A tyrosine near the end of the target's sequence lies amid the binding site, on a strand flanked by hydrophobic and charged residues, with a helix nearby. The target is the ribosomal processing cysteine protease Prp from Anaerococcus.

Target sequence: MINVDLLIKEGRTVGYEIRGHADFAEHGTDIVCSAVTILAYTCINTLDKYVTDVDFIDDGDILKLKTCENSKEVDVVFDYFETGIQTLLGNYSDYVKLNYKET

Starting antibody Fv, with heavy-chain and light-chain variable domains: VH: EVQLVESGGGLVQPGRSLRLSCTASGFVFRVYAMDWVRQAPGKGLEWVAEIDNKANGYHTEYAESVKGRFTISRDDSKSIVYLQMNSLRTEDTALYYCTREPLSDDDDDDIKAMGVWGKGTTVTVSS VL: DIQMTQSPSSVSASVGDRVTITCRASQSISNNLNWYQQKPGKAPKLLIYKASSLHSGVPSRFSGSGSGTDFTLTISSLQPEDFASYFCQQSYSYPFTFGGGTKVEME

Numbering is sequential along each chain, not by an antibody scheme. Every structure and effect described here comes from computational prediction, not measurement. Each round compares a variant with the incumbent, the best design so far.

## Round 1: Position 55

Problem: Heavy-chain Ala55, in CDR-H2, rests against target Leu98. What follows from mutating alanine 55 to tyrosine?

Solution: The variant ranks far lower. It has no reliable modelled pose, perhaps because the ring cannot fit where a methyl group sat.

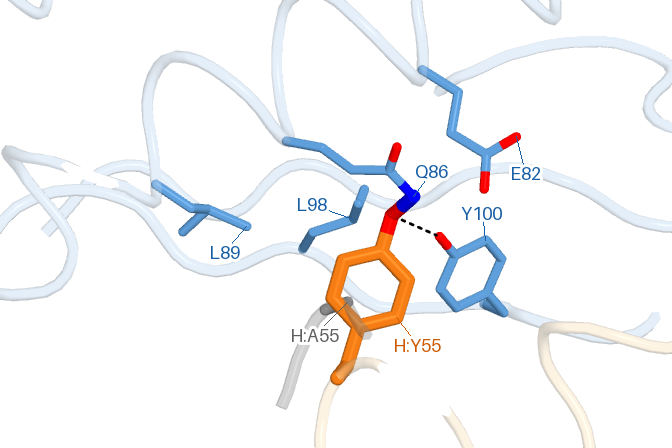
Heavy-chain alanine 55 (gray) to tyrosine (orange), with target Gln86, Leu89, Leu98 and Tyr100 in blue. Each close-up shows one of several predicted models, with close polar atoms joined by dashes; the text counts only contacts that most of the models share.

## Round 2: Position 28

Problem: In CDR-H1, heavy-chain Val28 lies against Gly11 in a target loop. How does valine 28 to leucine fare?

Solution: Predicted binding is greatly improved, and this becomes the incumbent. Leucine still meets Gly11, where its longer reach may better cover the backbone that glycine leaves exposed.

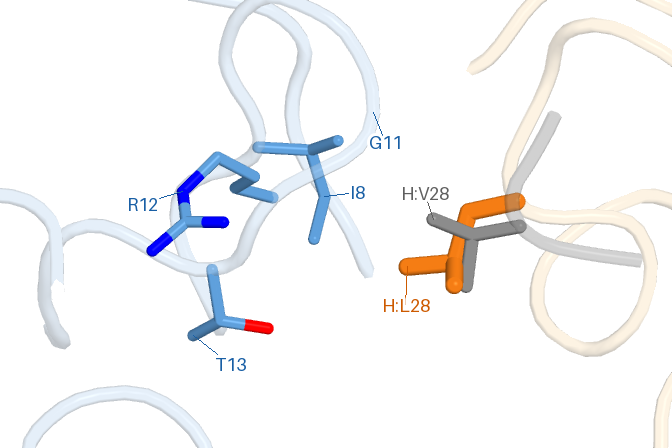
Heavy-chain valine 28 to leucine, with target Ile8, Gly11, Arg12 and Thr13.

## Round 3: Position 103

Problem: Heavy-chain Leu103, in CDR-H3, nestles among target Ile8, Tyr100, Lys101 and Glu102. What does leucine 103 to arginine do?

Solution: Predicted binding is sharply reduced, and the pose is uncertain. Burying a charge beside Ile8 and Tyr100 probably costs more than Glu102 could repay.

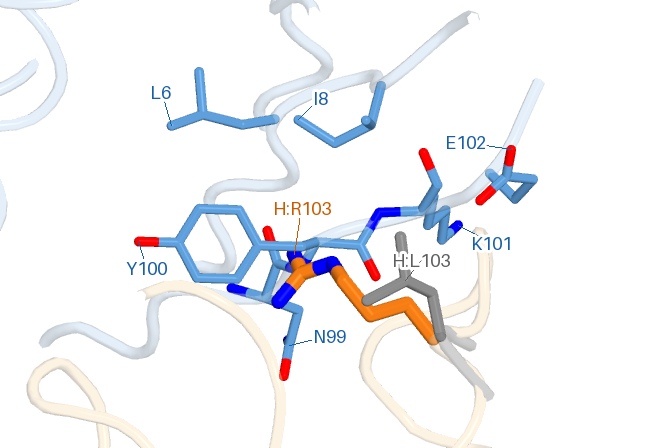
Heavy-chain leucine 103 to arginine, overlaid on the earlier pose, with target Ile8, Tyr100, Lys101 and Glu102.

## Round 4: Position 30

Problem: Heavy-chain Arg30, in CDR-H1, forms salt bridges with target Asp79 and Glu82. Where does arginine 30 to isoleucine rank?

Solution: It ranks far lower, with no dependable pose. A branched hydrocarbon presumably leaves these acids without a polar partner.

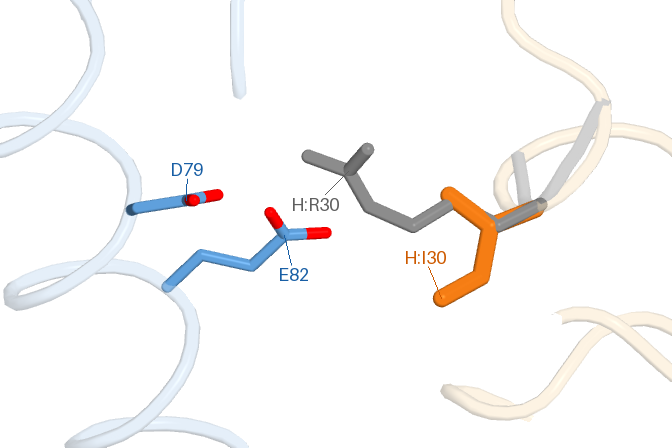
Heavy-chain arginine 30 to isoleucine, overlaid on the earlier pose, with target Asp79 and Glu82.

## Round 5: Position 105

Problem: Heavy-chain Asp105, in CDR-H3, only grazes target Lys101. What comes of aspartate 105 to threonine?

Solution: The variant ranks higher and is carried forward. Threonine merely brushes Lys101 and Glu102, so contacts explain little. Removing a negative charge from an acidic loop near target Glu102 may help.

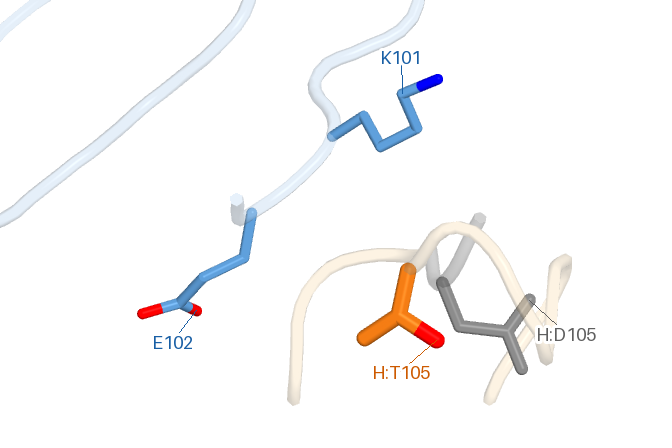
Heavy-chain aspartate 105 to threonine, with target Lys101 and Glu102.

## Round 6: Position 106

Problem: Next door, heavy-chain Asp106 makes a salt bridge with target Lys101. How does aspartate 106 to glutamate compare?

Solution: Predicted binding is essentially unchanged, so aspartate stays. The longer acid trades the bridge for faint contact with Lys101 and Glu102, suggesting that this pairing contributes little.

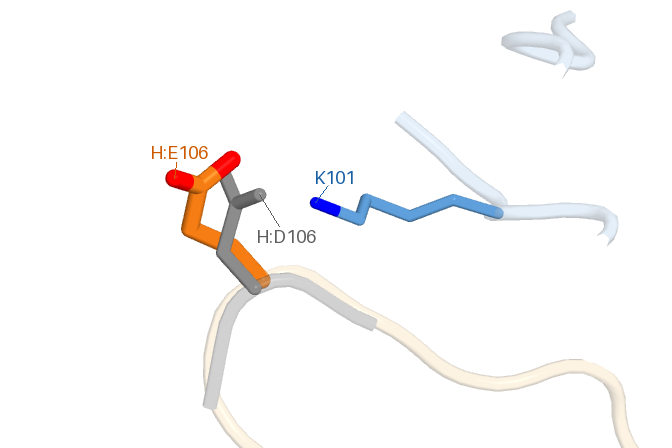
Heavy-chain aspartate 106 to glutamate, with target Lys101.

## Round 7: Position 103

Problem: Heavy-chain Leu103 now sits against target Ile8, Tyr100 and Glu102. What is the effect of leucine 103 to serine?

Solution: Predicted binding is greatly reduced, and the antibody cannot be placed reliably. Small, polar serine probably leaves the hydrophobic patch unfilled.

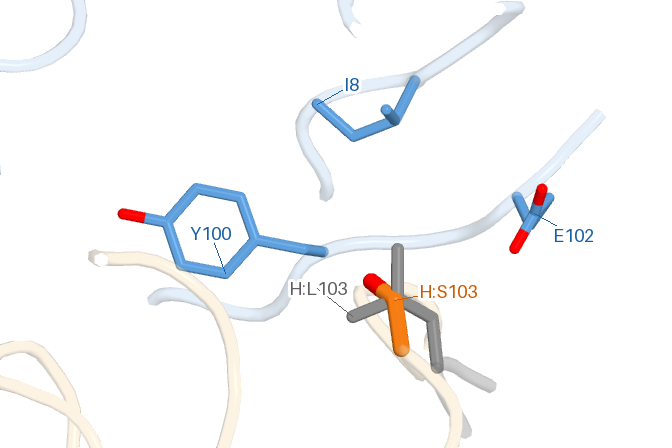
Heavy-chain leucine 103 to serine, overlaid on the earlier pose, with target Ile8, Tyr100 and Glu102.

## Round 8: Position 31

Problem: Heavy-chain Val31, in CDR-H1, leans on target Tyr100. What happens with valine 31 to aspartate?

Solution: This variant ranks far lower and yields no trustworthy pose. A carboxylate against the aromatic ring would likely shed water without compensation.

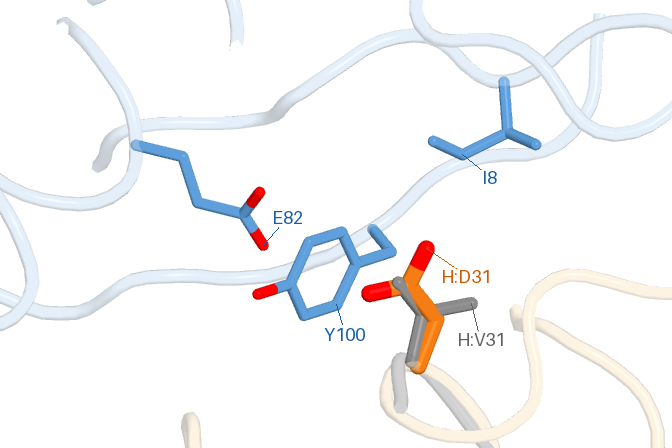
Heavy-chain valine 31 to aspartate, overlaid on the earlier pose, with target Ile8, Glu82 and Tyr100.

## Round 9: Position 53

Problem: Heavy-chain Asn53, in CDR-H2, just reaches target Tyr100. How does asparagine 53 to leucine rank?

Solution: It ranks lower. Leucine makes fuller contact with Tyr100, which does not explain the loss. Asparagine's polar amide may help shape its own loop.

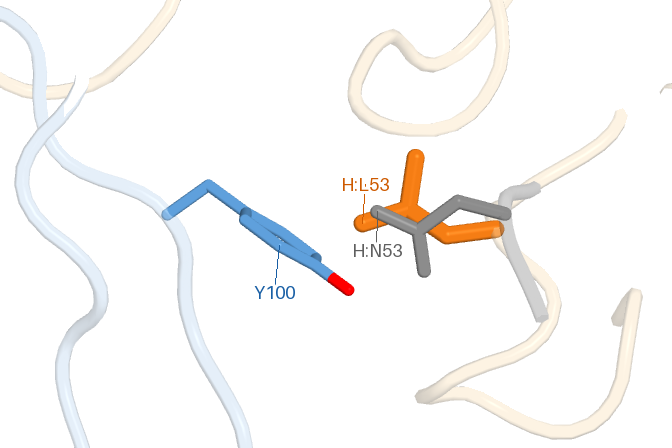
Heavy-chain asparagine 53 to leucine, with target Tyr100.

## Round 10: Position 28

Problem: Heavy-chain Leu28 covers target Gly11. What does leucine 28 to aspartate do?

Solution: Predicted binding is reduced. Aspartate hardly reaches Gly11, although heavy-chain Ala55 gains contact with target Tyr100. Together with valine's showing, this suggests that the target loop prefers a longer nonpolar partner.

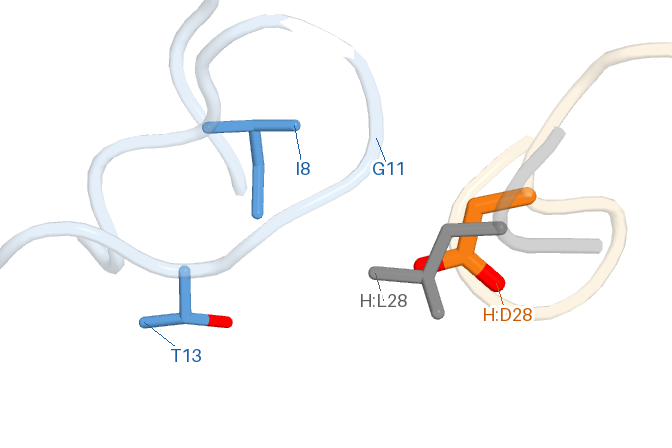
Heavy-chain leucine 28 to aspartate, with target Ile8, Gly11 and Thr13.

## Round 11: Position 55

Problem: Heavy-chain Ala55 touches target Leu98. Where does alanine 55 to tryptophan place the design?

Solution: It ranks far lower, with no convincing pose. As with tyrosine, the likely obstacle is too much bulk for the space.

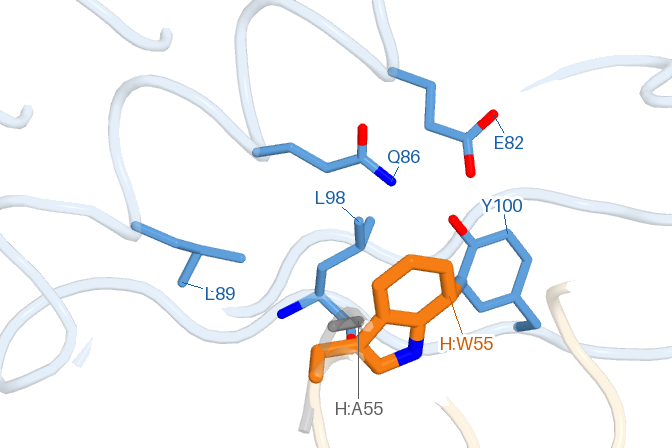
Heavy-chain alanine 55 to tryptophan, with target Gln86, Leu89, Leu98 and Tyr100.

## Round 12: Position 30

Problem: In the incumbent, heavy-chain Arg30 has a salt bridge to Glu82 on the target's helix. What follows from arginine 30 to histidine?

Solution: Predicted binding is improved, giving a new incumbent. Histidine hydrogen-bonds to Glu82 and also lies against it. The compact ring seems to combine a close fit with the polarity that isoleucine lacks.

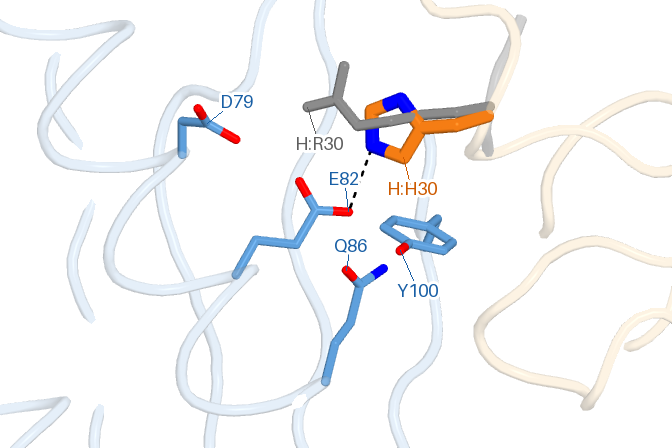
Heavy-chain arginine 30 to histidine, with target Asp79, Glu82, Gln86 and Tyr100.

## Round 13: Position 105

Problem: Heavy-chain Thr105 skims target Lys101 and Glu102. How does threonine 105 to arginine fare?

Solution: The two rank about level, and threonine stays. Arginine settles against Glu102, while heavy-chain Asp106 loses its salt bridge to Lys101. These changes may cancel, or both may matter little.

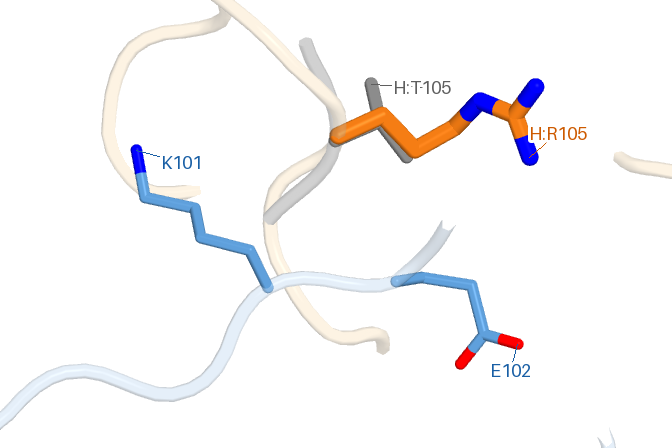
Heavy-chain threonine 105 to arginine, with target Lys101 and Glu102.

## Round 14: Position 30

Problem: Heavy-chain His30 rests on target Glu82 and hydrogen-bonds to it. What comes of histidine 30 to lysine?

Solution: The variant ranks lower. Lysine forms a salt bridge with Glu82, as arginine does, yet both trail histidine. Fit apparently matters more here than a full positive charge.

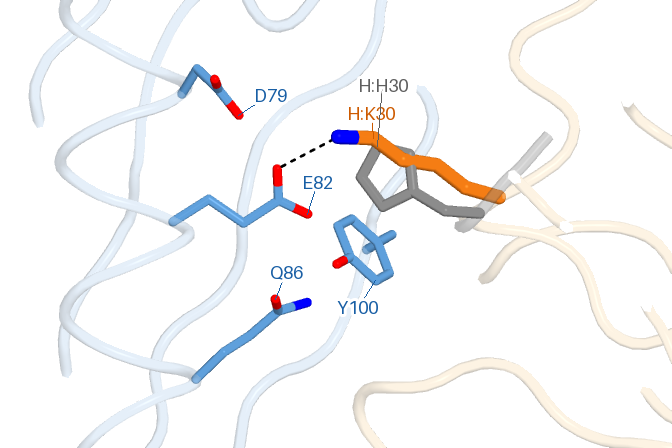
Heavy-chain histidine 30 to lysine, with target Asp79, Glu82, Gln86 and Tyr100.

## Round 15: Position 55

Problem: Heavy-chain Ala55 now contacts both Leu98 and Tyr100 of the target. What does alanine 55 to tyrosine do in this setting?

Solution: Predicted binding is again greatly reduced, and no reliable pose emerges. The mutations carried forward seem to have opened no room for a ring.

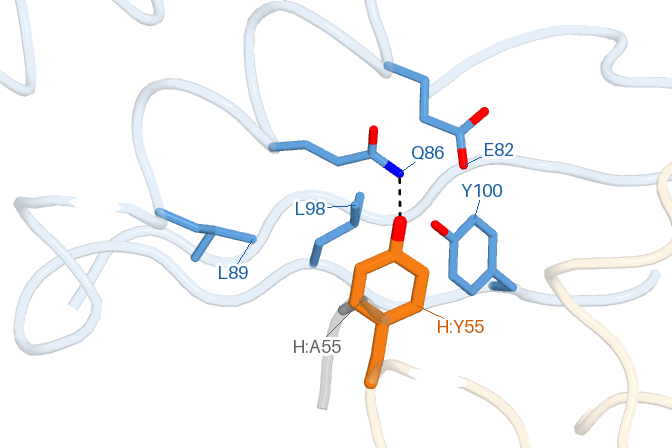
Heavy-chain alanine 55 to tyrosine, with target Gln86, Leu89, Leu98 and Tyr100.

## Round 16: Position 103

Problem: Heavy-chain Leu103 still meets target Ile8, Tyr100 and Glu102. How does leucine 103 to arginine compare with the present incumbent?

Solution: Once more it ranks far lower, with its placement unresolved. As serine also fares poorly, the patch probably needs a nonpolar side chain.

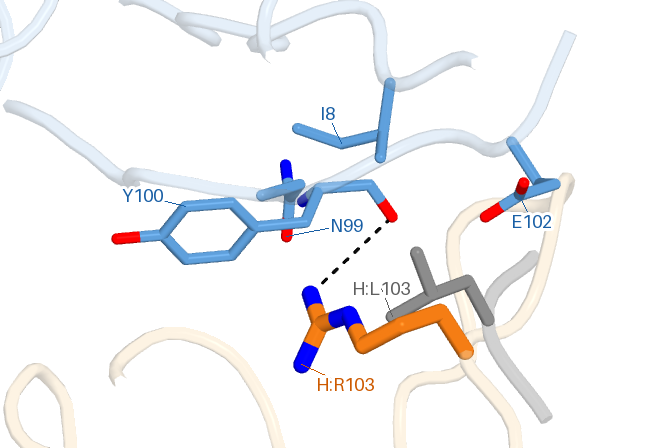
Heavy-chain leucine 103 to arginine, with target Ile8, Asn99, Tyr100 and Glu102.

## What the predictions favor

The best design is the incumbent from round 12, which ranks far higher than the start. It carries three heavy-chain mutations: valine 28 to leucine, arginine 30 to histidine and aspartate 105 to threonine. The light-chain sequence is unchanged.

Final design: VH: EVQLVESGGGLVQPGRSLRLSCTASGFLFHVYAMDWVRQAPGKGLEWVAEIDNKANGYHTEYAESVKGRFTISRDDSKSIVYLQMNSLRTEDTALYYCTREPLSTDDDDDIKAMGVWGKGTTVTVSS VL: DIQMTQSPSSVSASVGDRVTITCRASQSISNNLNWYQQKPGKAPKLLIYKASSLHSGVPSRFSGSGSGTDFTLTISSLQPEDFASYFCQQSYSYPFTFGGGTKVEME

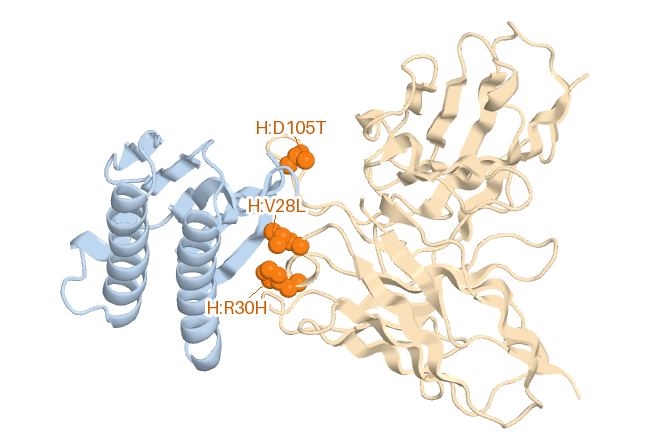
The whole final complex, with the target pale blue, the binder pale orange and side chains that differ from the start as orange spheres.

Heavy-chain loops carry the modelled interface. The predictions favor nonpolar side chains of suitable size around target Tyr100: heavy-chain Val31 against the tyrosine, Leu103 spanning it and target Ile8, and small Ala55 beside target Leu98. Heavy-chain Leu28 extends this cover over target Ile8, Gly11 and Arg12.

At the target's helix, they favor histidine at heavy-chain position 30 as a compact hydrogen-bonding partner for Glu82. Heavy-chain Lys54 rests on target Gln86, and heavy-chain Ser104 shares a backbone hydrogen bond with target Glu102, though no round tests either. The nearby stretch of CDR-H3 is more tolerant, accepting threonine or arginine at 105 and either acid at 106.

On the heavy chain, the predictions advise against large aromatic rings at 55, arginine or serine at 103, aspartate at 28, 31 or 105, isoleucine or lysine at 30, and leucine at 53. Overall, they favor well-fitted side chains over added salt bridges.